Our target was an aldolase from Alphaproteobacteria, possibly a single domain of it: MKDTSASSGAPAWCIDVDTRDNVIARRNILAALWAGRLMGLSDVTITTYAVEVHLADCEVRGDMVVVEKLTRDLNDRGLPIPAEVVHEKLCSFHREALLQTHTTD

We began with this 71-residue minibinder: SEELKRLMEDLKEQFVAQMAALYARLEEVREGDGDEEAIEEIEEEMEDVMMDYALAQIAVLKRMKRERRRQ

Predicted structure:
């Protein structure tokens, strides 16, 4: 069933430049994609998960919100990766996000 | 707003179409010579498409929240 609107109908301004170049958003999405692949999430589900991870980071107070969420979600799927390892992955994704948004190059 | 909800639907449909095309291309390469560099390039593009879709969703959701708050 394909009740679709035209995919080319979205103007470029609908992609908020501040969000597109937001290092933290990219970091959180990268981390969620990594975790989602480990959990076996499908493409649409994994991107929805990535959005949820970032929104949790924005709306819940705490320095380690993303690490705690990813660690819990992985553990619930039978993947008890230590929080310290998840934190190291997040730091690695932060560096990658900086390269992707490289505002000084 | 209803325009932002329609935009979300359009973004999803665009994403699904983009991924379907990339999976078809990936399968074509794998059934052929299985060129590792070609596979890697396609997989990188898939990740870029996923990143762009997630970022777009965040931008639309932020806009929806801001509009609701301003009412």
């Amino acid at each position: 069933m394909k009740d679709t609107s035209a995919s080319s109908g979205a103007p470029a301004w609908c992609i908020d430049v501040d969000t597109r170049d937001n290092v933290i958003a990219r970091r959180n999405i990268l981390a969620a994609l990594w975790a989602g692949r480990l959990m076996g999430l499908s493409d649409v589900t994994i991107t929805t998960y990535a959005v949820e991870v970032h929104l949790a980071d924005c709306e819940v107070r705490g320095d380690m919100v993303v690490v705690e969420k990813l660690t819990r979600d992985l553990n619930d799927r039978g993947l008890p990766i230590p929080a310290e390892v998840v934190h190291e992955k997040l730091c690695s994704f932060h560096r990658e996000a900086l390269l992707q948004t490289h505002t000084t190059d | 707003s209803e325009e932002l909800k329609r935009l979300m639907e359009d973004l999803k449909e665009q994403f699904v179409a983009q991924m379907a095309a990339l999976y078809a291309r990936l399968e074509e390469v794998r059934e052929g010579d299985g060129d590792e560099e070609a596979i890697e390039e396609i997989e990188e593009e898939m990740e870029d498409v996923m990143m762009d879709y997630a970022l777009a969703q965040i931008a639309v959701l932020k806009r929806m929240k801001r509009e609701r708050r301003r009412q």

The site lay mostly on the target's helices, where nonpolar I29, L30, L33 and V51 sat among threonines and the charged R26, R37 and D43. The binder's second helix made most of the contacts, with help from its first. All structures and binding effects here came from modeling, and none was tested experimentally.

## Variant 1: M50E

The binder's M50 lay against the target's L33, D43, I46 and T47. Replacing it with glutamate was predicted to boost binding. E50 still touched L33 and T47, and took over a salt bridge to the target's R37 from the binder's E47. Glutamate probably suited this spot by offering both carbons for packing and a complementary charge. This became the current lead.

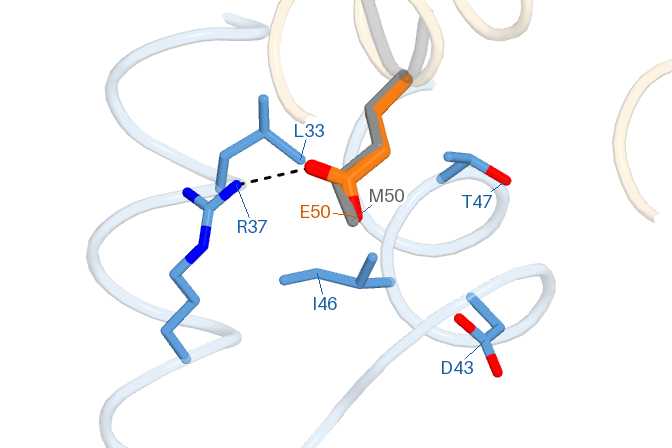
M50E near the target's L33, R37 and T47, with the old side chain gray, the new one orange and target residues blue. These views use one predicted model apiece and draw its polar contacts as dashes; the text goes by what most predictions agree on, which may be fewer bonds.

## Variant 2: L4A and L7Y

In the first helix, L4 had no lasting target contact, while L7 touched the target's W13 and C14. The variant underperformed in silico. Neither new residue engaged the target, and the binder's A56 and A59 lost contact with the target's I15 and T19. Loosened packing at this end may explain it.

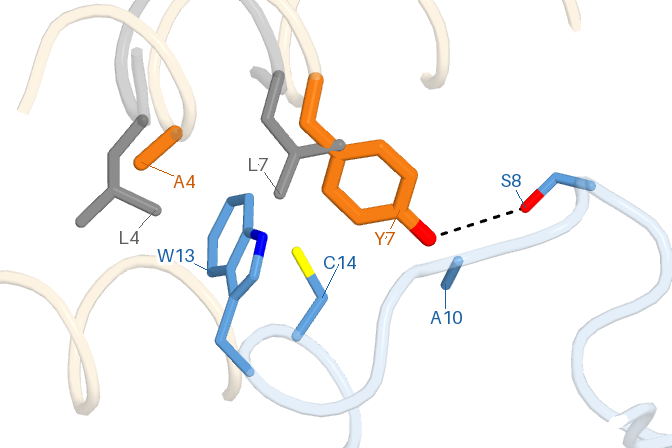
L4A and L7Y with the target's W13 and C14.

## Variant 3: Y23R and Q57R

Y23 hydrogen-bonded to the target's D43, and Q57 rested on its V51. Two arginines brought a predicted gain. R23 formed a salt bridge with D43, while R57 kept V51 and hydrogen-bonded to the target's T47 and T48, plausibly because its long side chain could reach their hydroxyls. The binder's E47 also regained the target's R37. We could not divide the credit, and both mutations joined M50E in the current lead.

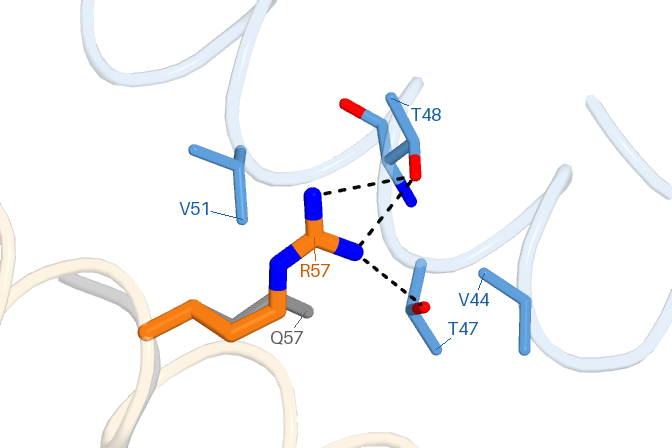
Q57R beside the target's T47, T48 and V51.

## Variant 4: F15H and A56S

F15 covered the target's D43, V44 and T47, whereas A56 only grazed its I15. These mutations were predicted to diminish binding. H15 merely brushed D43 and T47, and S56 held no contact. The smaller, more polar ring was the likelier cause, though it was not tested alone.

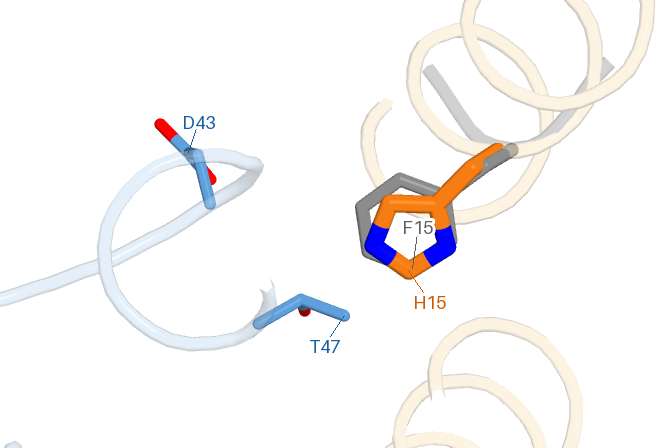
F15H by the target's D43 and T47, with the old binder overlaid on the new pose.

## Variant 5: R23E

Here we reversed the charge of R23, the partner of the target's D43. Predicted binding hardly moved, and we kept the current lead. E23 put one negative charge beside another, so the salt bridge apparently contributed little, which hinted that Q57R had mattered more in variant 3.

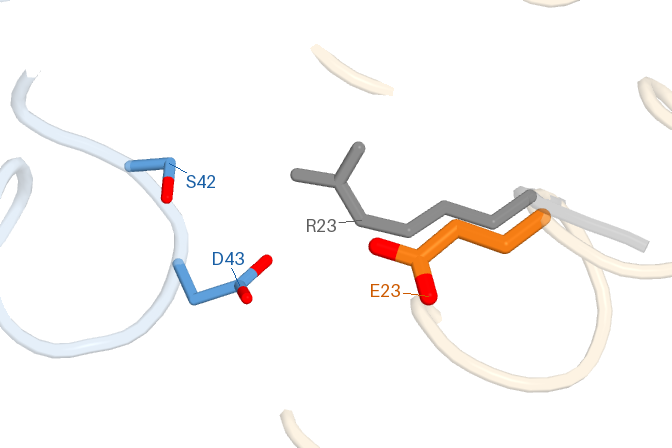
R23E near the target's S42 and D43.

## Variant 6: A59F

A59, in the second helix, touched the target's T19. With phenylalanine there, the variant performed about equally in silico and was not adopted. F59 reached the target's W13 as well, but the binder's L55 and I58 lost T19, so the changes may have canceled out.

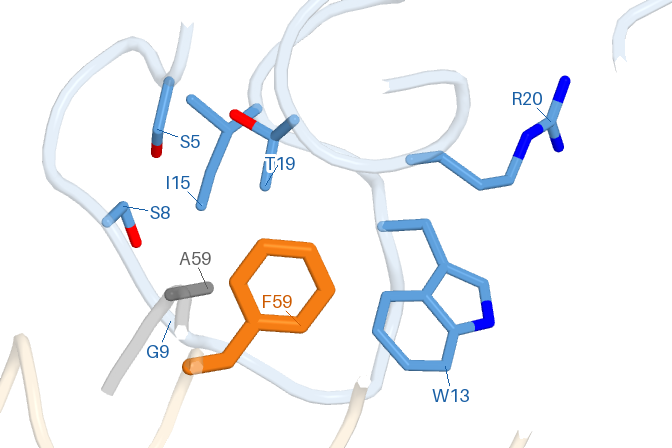
A59F with the target's W13, I15 and T19.

## Variant 7: R23G and R57L

R23 paired with the target's D43, and R57 engaged its T47, T48 and V51. The result was a predicted loss. G23 contacted nothing, and L57 retained only V51. Leucine's inability to hydrogen-bond with the threonines offered one explanation, although glycine could also have weakened the first helix.

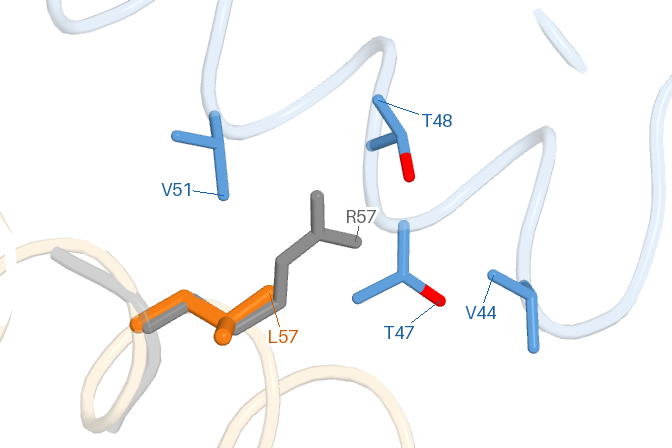
R57L facing the target's T47, T48 and V51.

## Variant 8: D52Y

D52 made only glancing contact with I15, in a target loop. Tyrosine left predicted binding essentially unchanged, and the current lead stayed. Y52 settled against I15, while the binder's R57 lost its hydrogen bond to the target's T47. Extra packing on this loop seemed to offer no net benefit.

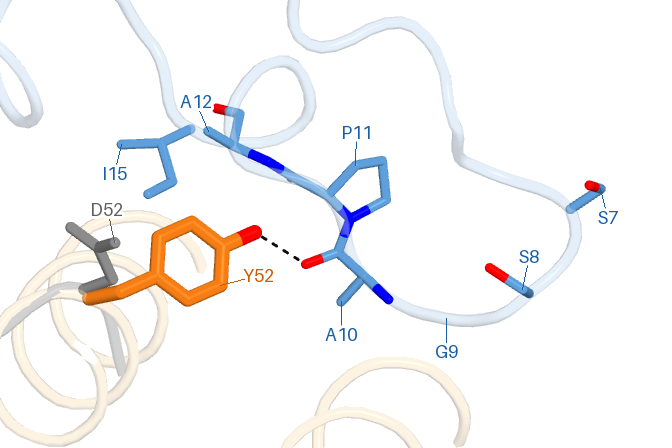
D52Y near the target's P11, A12 and I15.

## Variant 9: M51W

M51 nestled against the target's R26, I29 and L30. Tryptophan was predicted to diminish binding sharply. W51 kept those neighbors and added L33, but the binder shifted, and its E47 lost the salt bridge to the target's R37. The rigid ring was probably too bulky for a space that flexible methionine had fitted.

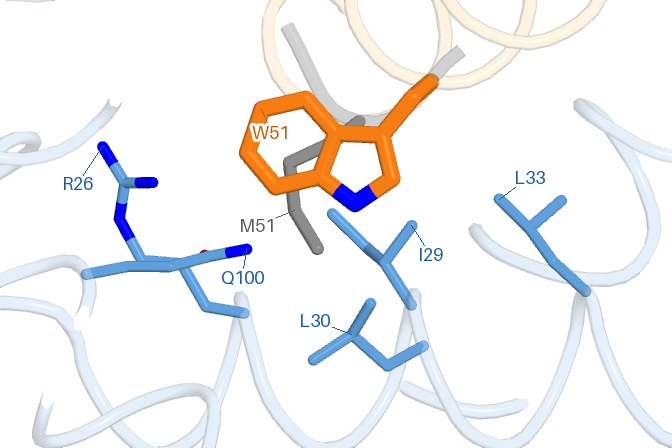
M51W among the target's R26, I29, L30 and L33.

## Variant 10: F15L and E47D

F15 spanned the target's D43, V44 and T47, while E47 paired with its R37 and lay near its like-charged E96. This variant underperformed badly in silico. D47 preserved the salt bridge, but L15 held only V44. That pointed to lost aromatic coverage, without clearing the shorter aspartate of blame.

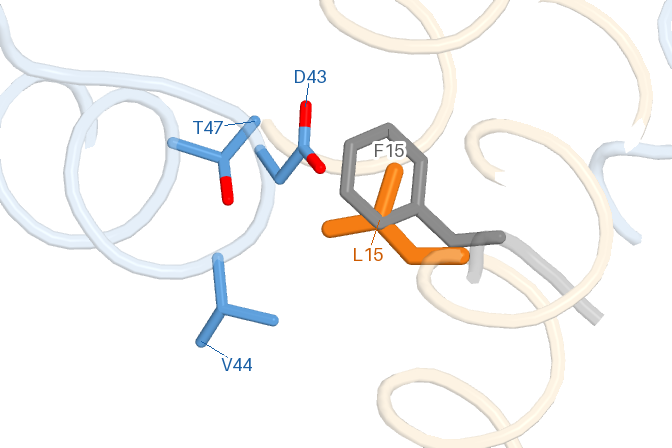
F15L beside the target's D43, V44 and T47.

## Variant 11: E45Y and L55E

E45 had no persistent target contact, and L55 leaned on the target's T19, R26 and I29. We saw a predicted loss. Y45 remained unengaged, while E55 kept I29, gave up T19 and formed a salt bridge with R26, in a shifted pose. The charge pair apparently could not replace leucine's nonpolar packing.

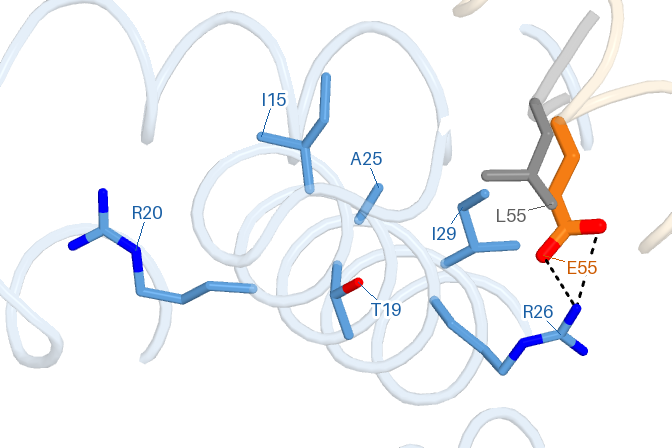
L55E with the target's T19, R26 and I29.

## Variant 12: R23L and L55I

Again we changed R23, beside the target's D43, and L55, against its T19, R26 and I29. The current lead outperformed this variant in silico. L23 scarcely reached D43, and I55 traded I29 for the target's R20. Since position 23 had tolerated charge reversal, isoleucine's different branching was the stronger suspect.

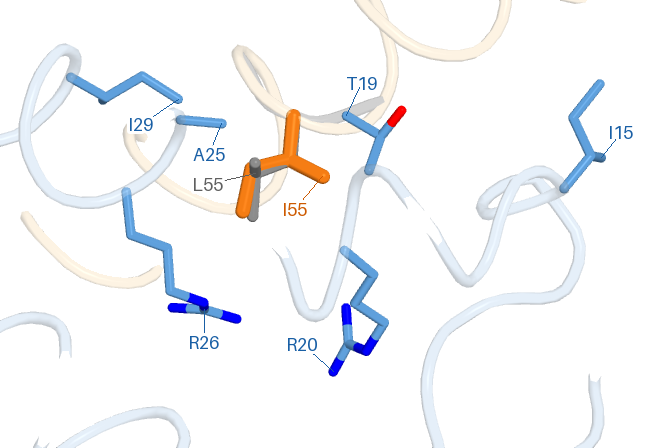
L55I near the target's T19, R20, R26 and I29.

## Variant 13: E47M

E47 sat between an attractive partner, the target's R37, and a repulsive one, its E96. Methionine produced neither a predicted gain nor a loss, so it was not kept. M47 only skimmed the target's L30, L33 and R37. Removing attraction and repulsion together may have balanced out, especially with the binder's E50 still paired to R37.

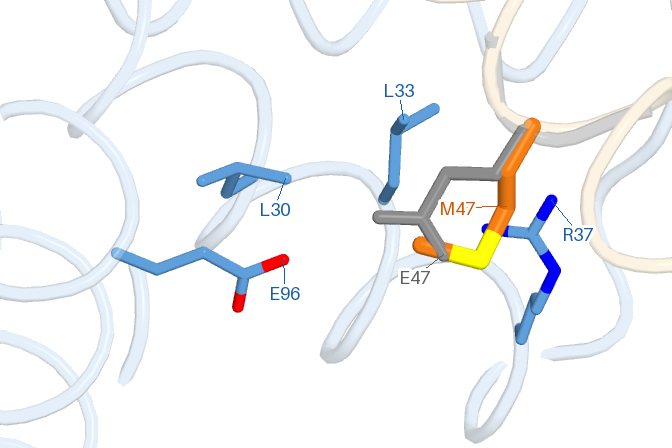
E47M among the target's L30, L33, R37 and E96.

## Variant 14: A54V and R57K

A54 touched the target's I29, and R57 its T47, T48 and V51. Together the mutations were predicted to diminish binding. K57 kept both hydrogen bonds but stopped packing against T48, while V54 added the target's T47, A50 and V51. The binder's E50 and L55 each lost a packing contact. Valine may have crowded the interface, but the contacts did not settle the cause.

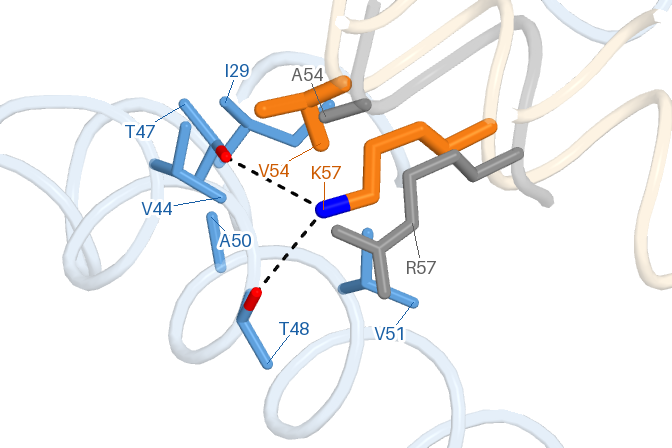
A54V and R57K with the target's I29, T47, T48 and V51.

## Variant 15: F15W and M51Q

F15 lay across the target's D43, V44 and T47, and M51 across its R26, I29 and L30. A large predicted loss followed. W15 lost T47, while Q51 lost R26 and hydrogen-bonded to the target's Q100. A polar amide beside I29 and L30, an ill-fitting larger ring, or both could have been responsible.

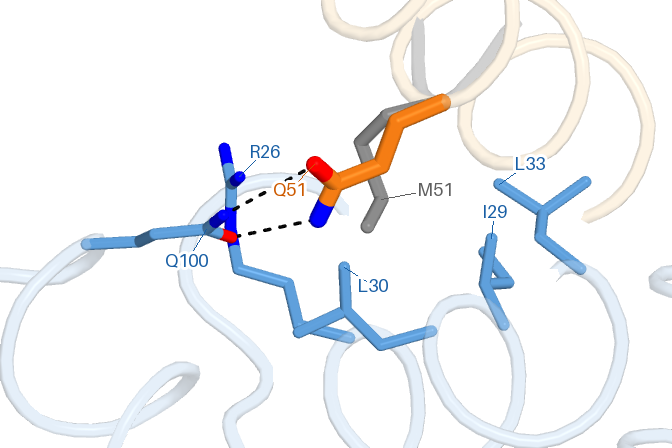
M51Q near the target's R26, I29, L30 and Q100.

## Variant 16: A54D and L55M

Both A54 and L55 touched the target's I29, with L55 also reaching T19 and R26. In silico, the variant underperformed by a wide margin. No reliable binding pose emerged, leaving no contacts to interpret. Burying aspartate's charge against I29 was a plausible cause, though methionine may have contributed.

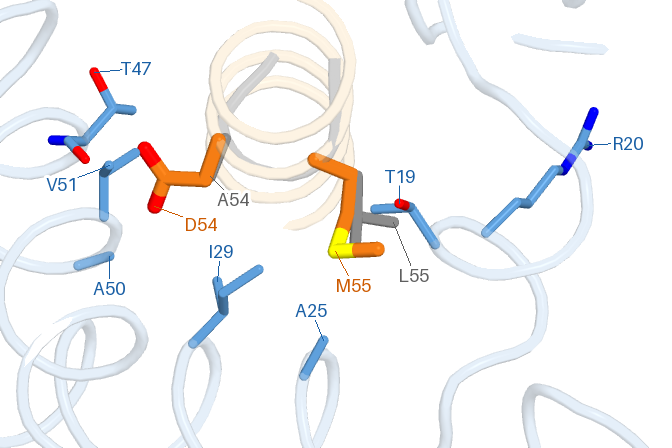
A54D and L55M by the target's T19, I29 and V51, with the variant superimposed on the earlier design's pose.

## The resulting design

The best design was variant 3, carrying Y23R, M50E and Q57R. It far outperformed the starting binder in silico, with a confidently predicted interface: SEELKRLMEDLKEQFVAQMAALRARLEEVREGDGDEEAIEEIEEEMEDVEMDYALARIAVLKRMKRERRRQ

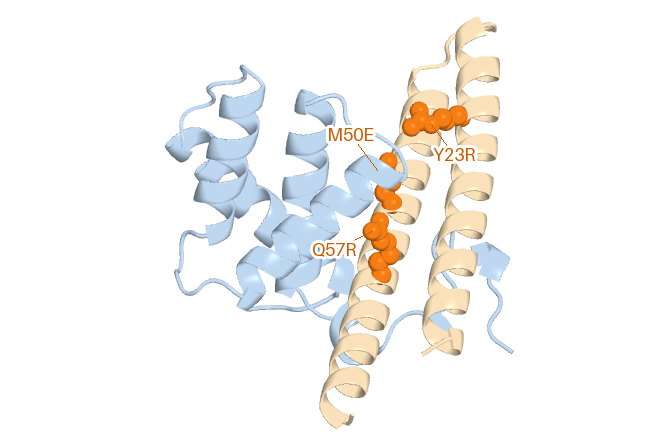
The final complex, with the target pale blue, the binder pale orange and side chains changed from the start as orange spheres.

So what did this target want? The predictions favored a closely fitted nonpolar center around its I29: flexible methionine at binder position 51, small alanine at 54 and leucine at 55. Phenylalanine at 15 covered the target's D43, V44 and T47. Every variant altering these positions lost ground, although only M51W was tested alone.

Around that center, the predictions favored long polar side chains: glutamate at 50 for the target's R37, and probably arginine at 57 for its T47 and T48. Binder positions 23, 47, 52 and 59 each tolerated a very different residue without predicted benefit.

What the predictions discouraged was extra bulk at 51 and, less certainly, bulk at 54, polar or charged groups in the center, and any replacement of F15. A new contact seemed to be worth little when it disturbed the existing fit.